# Reading an antibody interface with a DUF3617 family protein

The surface this antibody Fv covers is a stretch of β-strands, bordered by loops and a helical segment. It belongs to a DUF3617 family protein from Erythrobacteraceae.

Target sequence: MLAALLTLIAAQFDPGAPLTGQFDGTCLYPETLRERAEGDNLVTCNRVTVDDKGIVFASRSWGVRMRFSGTFEGDRMTVTSIAGRNGEQVEARGTCQIYYANEEVSTIACTAIAHGRAHLANFVVSRL

Starting design: VH: EVTLKESGPALVKPTQTLTLTCTFSGFSLSDDVVGAGWIRQPPGKALEWLANILTERFKLYNPSLKNRLTISKDTSKNQVVLTMTNMDPVDTATYYCARIEGFEPAVWGQGTMVTVSS VL: DIQMTQSPSSLSASVGDRVTITCLASEDIHNIFAWYQQKPGKAPKLLIYAASKLQSGVPSRFSGSGSGTDYTLTISSLQPEDFATYYCQQNIFFLVTFGGGTKVEIK

Structure prediction before any mutation:
């Protein structure tokens, strides 16, 4: 009883806590953007994990593709670093946005620049 | 406070190349990681996106106009430059530059009117 | 390319009225969607991003809703300063398309 009440009170009074969770889907891009992209400009993925420190774009088969790290303000994260497949964290600047449809996460998009190179991610959640 | 100001010719003849400059104040372009863009509006008509620049090596253009447009940054002058070739009277419009915040053009310049006529 | 169809093209309303403006996308844009207000002779001003998020400094009488292909801007109680043209905008896949605009006139 007491533990349940404390949990309910904490949930009610923590507005703006970052969303956490794991989502299955795919990273999608139009052909015109895919034709012009080089190297790792466009993040490939079929899974995204969100926690209070970042957003991880991954392949279920090959693991992490790109981690965007930074500070959340609501559904928007200011990016301060990224890490690719090799896990090396490098300084970056950019933005991630979590988009909702019908109160469920629908799309997660990120843009970041590191060492003059742009990294873009556009993840669409699969319907369950 | 970030402000943007467009500058360039008010009158251009058909077939000429238009060059527009957007000057940033209150912000350094070497610090801008989410980009800048150009949008135009013909008199009495809707807004039309032209181009965004994220980095010198990653630029996005309106597909219907991409072969006429070039966008670039000049960080030494704190400017973003748009070049549009082969101007035609239908290109008569107010041209706006904007700073992209997140994913949206959120801070806009006042705009500059460009008339294309003989 | 994604097309945005905005309706109505114009409307007239009285101060205090509830006003709705709609925008239809040619395909699902997943709430990567914004509303702008433009007054004559001025640059557009961002009102709403991510379909429903109010931009800082925008009055709470403005709200956005919708999902998929159908999006709506609502002004709950129209004020004299809300006389303007309103534009919708999508930017899924980092490419930008604006709607045709809705002119709101105060009776």
């Amino acid at each position: 009883m007491l533990a349940a009440l404390l949990t309910l009170i904490a949930a009610q009074f923590d507005p703006g806590a970052p969303l956490t969770g794991q989502f299955d889907g795919t990273c999608l891009y139009p052909e015109t953007l895919r034709e012009r992209a080089e190297g790792d400009n466009l993040v490939t993925c079929n899974r995204v994990t969100v926690d209070d420190k970042g957003i991880v774009f991954a392949s279920r088969s090959w693991g992490v593709r790109m981690r965007f790290s930074g500070t959340f303000e609501g559904d928007r994260m200011t990016v301060t670093s990224i890490a690719g497949r090799n896990g090396e964290q490098v300084e970056a600047r950019g933005t991630c946005q979590i988009y909702y449809a019908n109160e469920e996460v629908s799309t997660i998009a990120c843009t970041a620049i590191a060492h003059g190179r742009a990294h873009l991610a556009n993840f669409v959640v699969s319907r369950l | 406070e970030v402000t943007l100001k467009e500058s360039g010719p008010a009158l251009v003849k058909p077939t000429q190349t238009l060059t527009l400059t957007c000057t940033f104040s209150g912000f350094s372009l070497s610090d801008d990681v989410v980009g800048a863009g150009w949008i135009r509006q013909p008199p009495g008509k809707a807004l039309e996106w032209l181009a965004n620049i994220l980095t010198e090596r990653f630029k996005l253009y309106n597909p219907s106009l991409k072969n006429r447009l070039t966008i670039s940054k000049d960080t030494s002058k704190n400017q973003v430059v748009l070049t549009m070739t082969n101007m035609d009277p239908v290109d008569t419009a107010t041209y706006y530059c904007a700073r992209i915040e997140g994913f949206e053009p959120a801070v806009w310049g006042q705009g500059t009117m460009v008339t294309v006529s003989s | 390319d994604i097309q945005m169809t905005q309706s109505p093209s114009s409307l007239s309303a009285s101060v205090g009225d509830r006003v709705t403006i709609t925008c239809l996308a040619s395909e699902d844009i997943h709430n990567i969607f914004a509303w702008y207000q433009q007054k004559p002779g001025k640059a557009p001003k961002l009102l709403i991003y991510a379909a429903s998020k109010l931009q800082s400094g925008v009055p709470s009488r403005f709200s956005g809703s919708g999902s998929g292909t159908d999006y709506t801007l609502t002004i709950s109680s129209l004020q004299p300063e809300d006389f303007a043209t309103y534009y919708c905008q999508q930017n899924i896949f980092f490419l930008v398309t604006f709607g045709g605009g809705t002119k709101v006139e105060i009776k």

Every structure and outcome here is a computational prediction, without experimental confirmation. Numbering runs sequentially along each chain. Binder residues are marked VH or VL, and unmarked residues are the target's. Each mutant is made from, and compared with, the best design so far, called the incumbent.

## The strands and their bordering loops

True or false: does VL A50F bind less tightly than the starting design? True, it is predicted to bind far less tightly. This CDR-L2 alanine rests against Y99, perhaps leaving no room for a phenyl ring. The mutant cannot be placed reliably on the target, so crowding is only an inference.

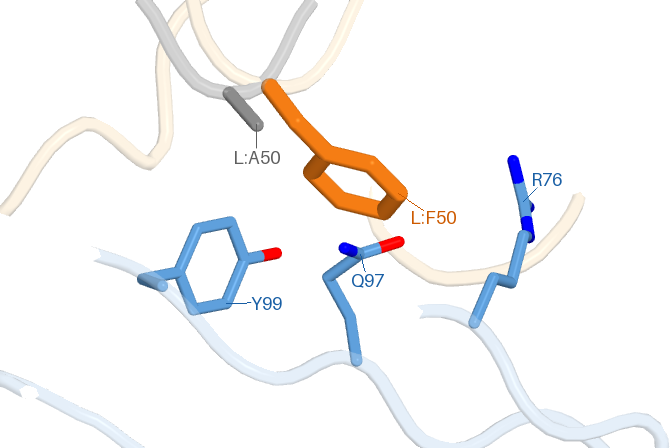
VL A50F near R76, Q97 and Y99, with the old side chain gray, the new one orange and target residues blue. Only one of the repeated predictions is pictured each time, with dashes for its possible hydrogen bonds; the description keeps to bonds found in a majority of the models.

Is VH F58N with VH G102E an upgrade? No, it is a large predicted downgrade. VH F58 in CDR-H2 lies against L33, N41, A118 and L120, while VH G102 in CDR-H3 grazes R76 and T95. Losing a hydrophobic ring or crowding in a charge could each hurt, but the mutant's pose is uncertain and neither swap is tested alone.

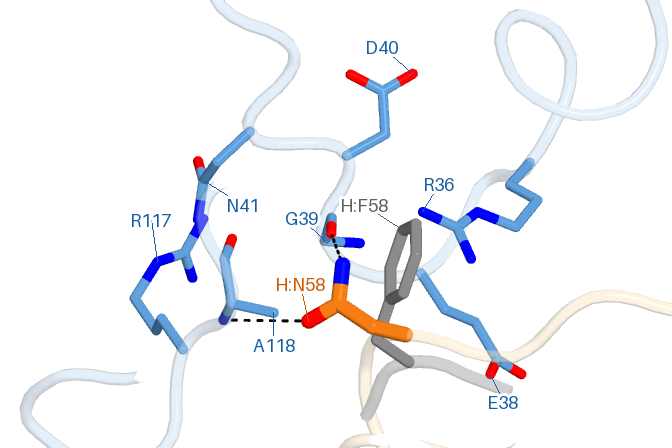
VH F58N with target residues including R36, N41 and A118.

Which binds more strongly, VH T55F or the incumbent? The incumbent is predicted to. The CDR-H2 threonine touches I113 and G116. Phenylalanine keeps I113 and trades G116 for T111, A118 and L120, while VH L54 loses L120, so the ring may displace its neighbor.

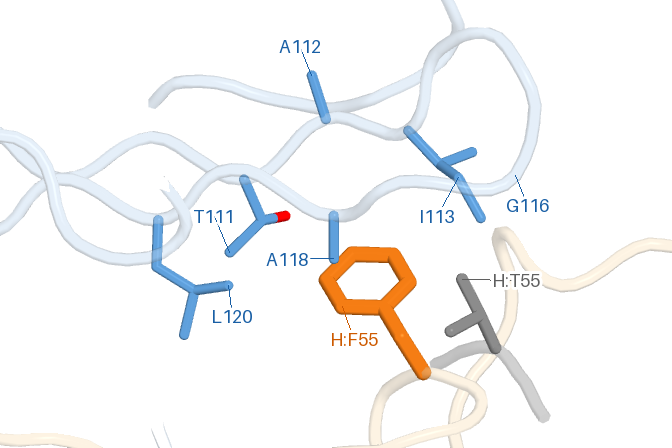
VH T55F among T111, I113, G116, A118 and L120.

Is VH F103I with VL F93G likely to hurt the interaction? Yes, predicted binding falls sharply. VH F103 spreads across T95, C96, Q97, A109, C110 and T111, whereas isoleucine reaches only Y99 and A109. In CDR-L3, glycine gives up the ring's packing against L28, Y29, P30 and N122 and merely brushes the surface. Either loss could contribute.

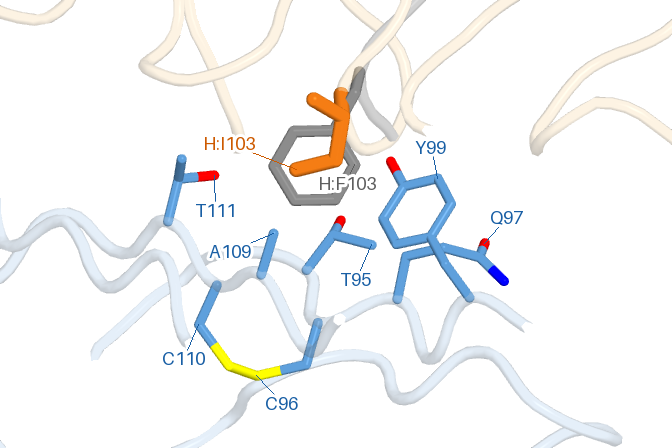
VH F103I over T95, Q97, Y99, A109 and T111.

## Around CDR-L3 and CDR-L1

Could VL F94I cost the binder some grip? Yes, the modelled grip loosens. Phenylalanine sits on L120 and N122, but isoleucine finds no lasting contact, and VL F93 shifts away from L28 and P30 toward L120. The shorter, branched side chain seems unable to replace the ring.

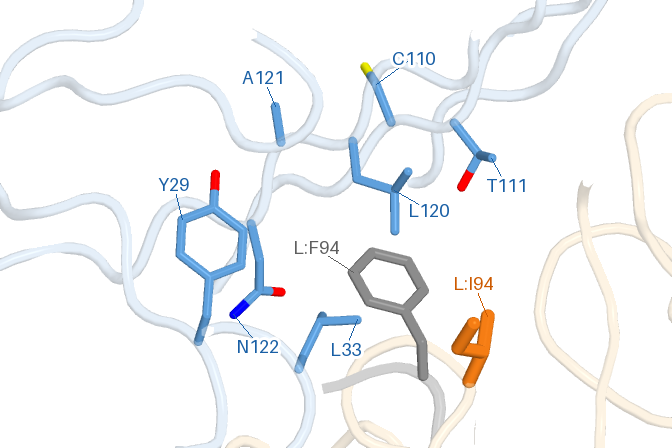
VL F94I near Y29, L33, L120 and N122.

Does the VL F93A mutant lose affinity? No, predicted affinity is about the same, and the incumbent stays. Alanine keeps P30 while letting go of L28, Y29 and N122, so this ring appears dispensable. That casts suspicion on VH F103I in the earlier pair, although glycine need not behave like alanine.

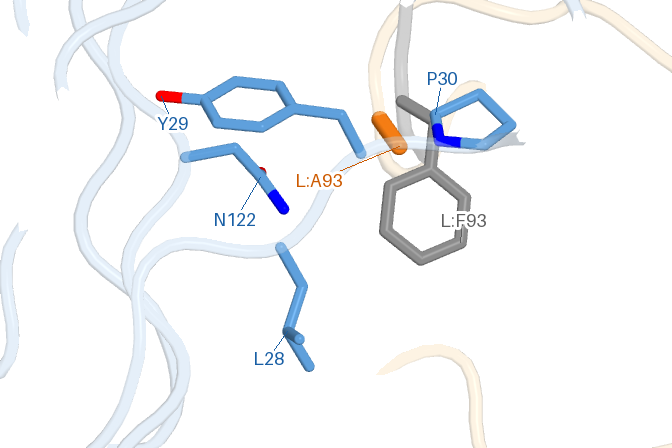
VL F93A beside L28, Y29, P30 and N122.

True or false: does VH L60S with VL F94W bind less tightly? True, and the predicted loss is large. VH L60 only skims L33, while VL F94 meets L120 and N122. Tryptophan may be too bulky there, but with two swaps and no trustworthy structure, the cause stays open.

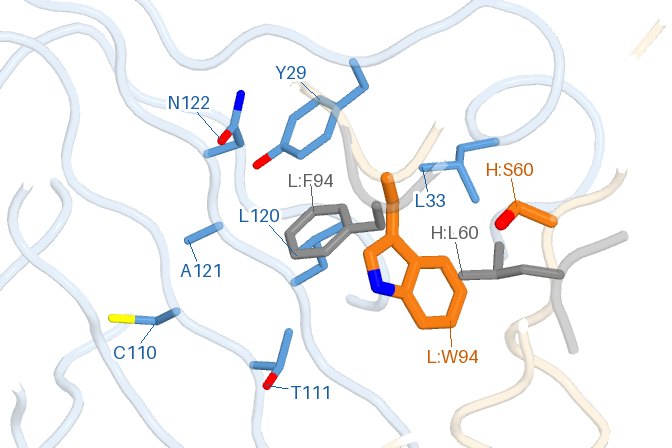
VL F94W and VH L60S with Y29, L33, L120 and N122.

Is VL H30L an upgrade for binding? No, it is a predicted downgrade. This CDR-L1 histidine hydrogen-bonds to S106 and leans on V124. Leucine touches T107 and V124, but its side chain cannot hydrogen-bond, which plausibly explains the loss.

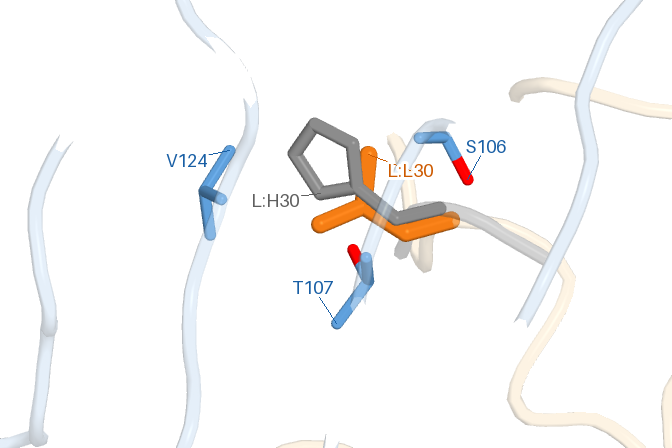
VL H30L beside S106, T107 and V124.

## The I113 and Y99 patches

Which ranks higher for binding, VH G35I or the incumbent? The mutant is predicted to be stronger and becomes the incumbent. Glycine at this CDR-H1 position makes no stable target contact, whereas isoleucine reaches I113, probably filling a gap with hydrophobic surface.

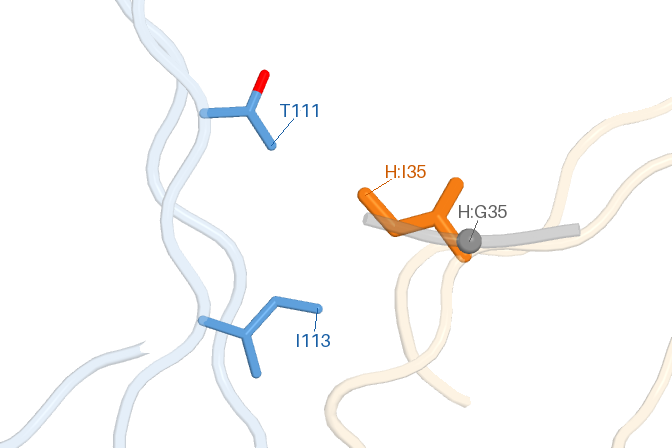
VH G35I near T111 and I113.

Would VH T55V with VL F93M hurt the interaction? No, the pair is predicted to help, and both swaps carry forward. Valine, shaped like threonine but lacking its hydroxyl, keeps I113 and G116 while dropping the incumbent's R117 and A118 contacts. Flexible methionine keeps N122 and exchanges L28 and P30 for L33, L120 and A121, as VL I92 takes up P30. Neither swap can claim the gain alone.

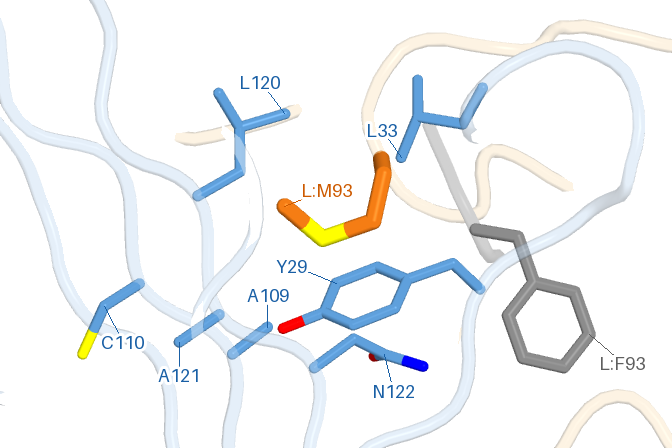
VL F93M among Y29, L33, L120, A121 and N122.

Could VL A50L loosen the binder's grip? Yes, the computed grip weakens greatly. Leucine adds Q97 to alanine's Y99 contact, but VH E104 loses its salt bridge to R76 and VH I35 leaves I113. As with phenylalanine here, extra bulk may disturb how the whole Fv sits.

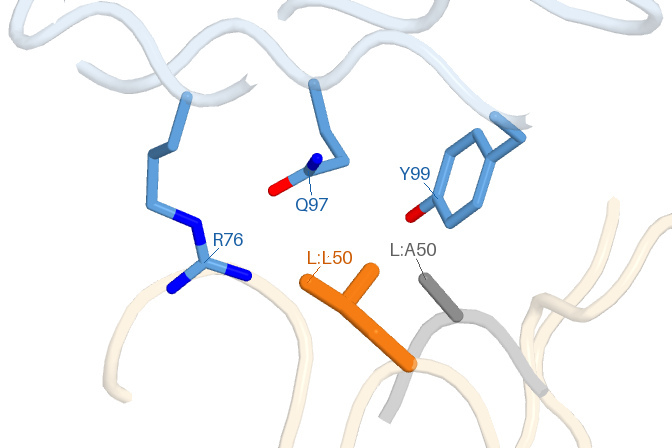
VL A50L near R76, Q97 and Y99.

Does VH L54F give up affinity? No, expected affinity holds roughly level, and leucine stays. The ring retains A118 and L120 and adds T111. Elsewhere, VH K66 gains a salt bridge to E35 while VH I35 loses I113, so gains and losses may cancel.

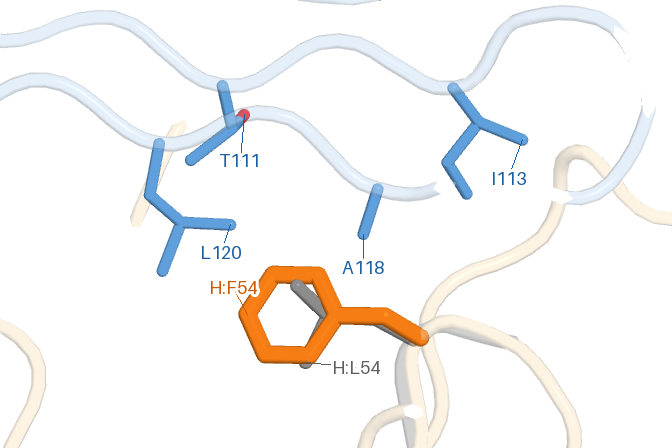
VH L54F among T111, I113, A118 and L120.

True or false: does VL I32H bind less tightly than the incumbent? False, it is predicted to bind more tightly and takes over. Isoleucine rests on Y99 and T107. Histidine keeps Y99 and hydrogen-bonds to T107, suggesting that a polar ring suits this spot. Polar links from VH K66 to E35 and VL H30 to S106 also appear, though both accompany VH L54F without a net gain.

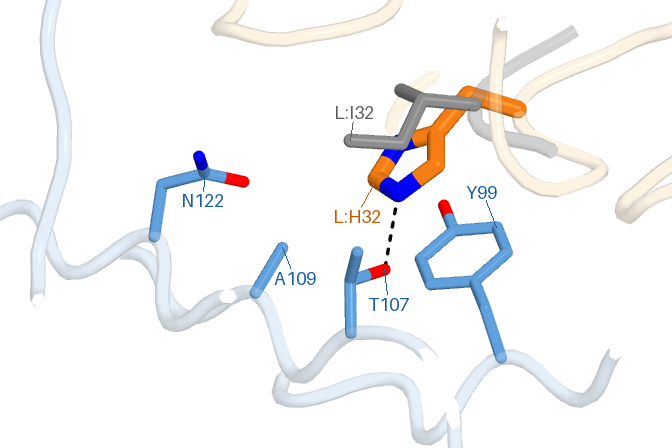
VL I32H with Y99, T107, A109 and N122.

## The edges of the footprint

Is VH V55Y with VL M93E an upgrade? No, modelled binding declines. Tyrosine keeps G116 and R117 but loses valine's contact with I113. Methionine, now against L28, Y29 and P30, gives way to a glutamate touching only P30. Bulk at the first site or charge at the second could be responsible.

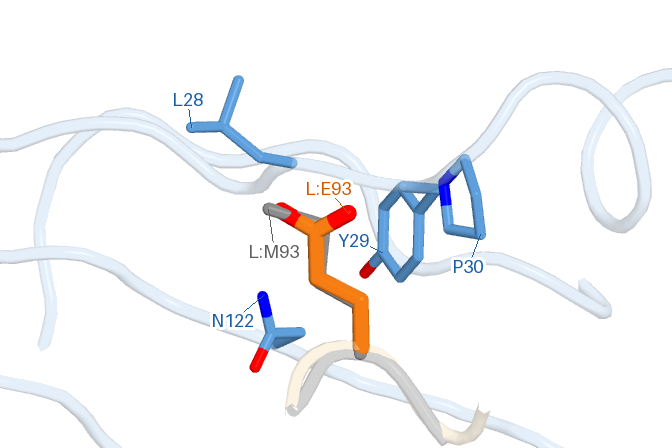
VL M93E beside L28, Y29, P30 and N122.

Which holds the target better, VH D31E or the incumbent? Neither, as the predictions look equivalent, and aspartate stays. It scarcely reaches R93 from CDR-H1, and glutamate has no consistent partner, so there seems little to gain or lose.

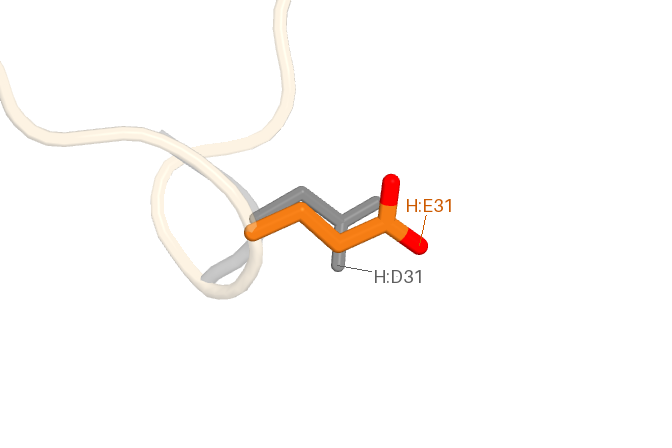
VH D31E, with no target residue close enough to draw.

Is VL N31T likely to harm the interaction? No, predicted binding is about unchanged, and the incumbent remains. Asparagine and threonine both hydrogen-bond to the backbone of Y100, which probably makes them interchangeable here.

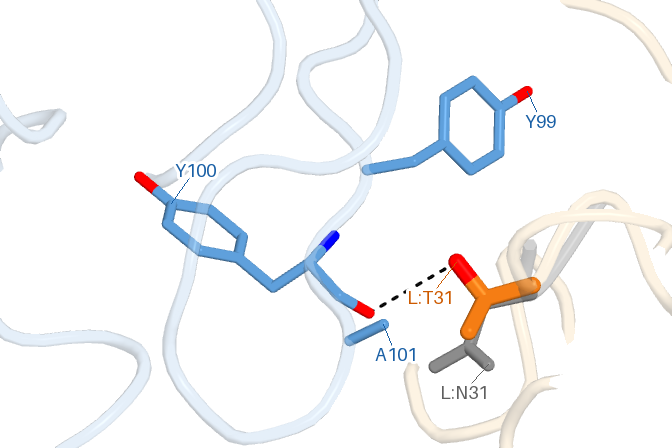
VL N31T beside Y99, Y100 and A101.

## The whole interface

The best design combines VH G35I, VH T55V, VL F93M and VL I32H, and is predicted to bind far better than the start, with a confidently modelled interface.

Final design: VH: EVTLKESGPALVKPTQTLTLTCTFSGFSLSDDVVIAGWIRQPPGKALEWLANILVERFKLYNPSLKNRLTISKDTSKNQVVLTMTNMDPVDTATYYCARIEGFEPAVWGQGTMVTVSS VL: DIQMTQSPSSLSASVGDRVTITCLASEDIHNHFAWYQQKPGKAPKLLIYAASKLQSGVPSRFSGSGSGTDYTLTISSLQPEDFATYYCQQNIMFLVTFGGGTKVEIK

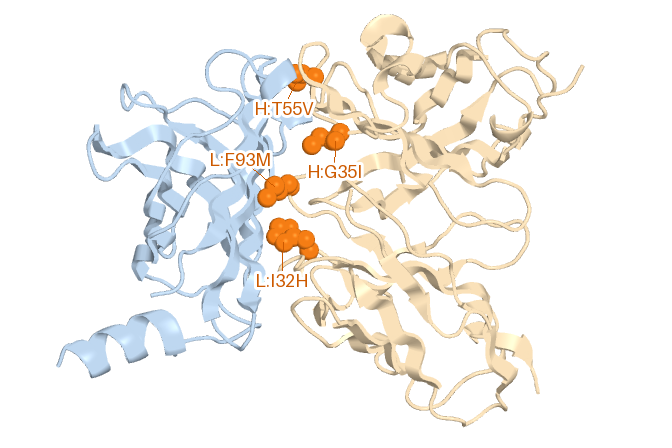
The final complex, with the target pale blue, the binder pale orange and side chains that differ from the start as orange spheres.

The predictions favor phenylalanines over the target's strands: VL F94 on L120 and N122, VH F103 across T95 and T111, and VH F58 on A118 and L120. Only the first is tested alone. They also favor aliphatic side chains near I113, namely VH I35 and, on paired evidence, VH V55, although VH I35's direct contact does not persist in the final model.

CDR-L1 fares best with hydrogen-bonding residues: VL H30 for S106, VL H32 for T107, and asparagine or threonine at VL 31 for the Y100 backbone. VL 93 is more forgiving and needs no ring. The predictions argue against aromatic bulk at VH 55, leucine at VL 30 and, most clearly, enlarging VL A50 against Y99, where added contact can come with a worse overall fit.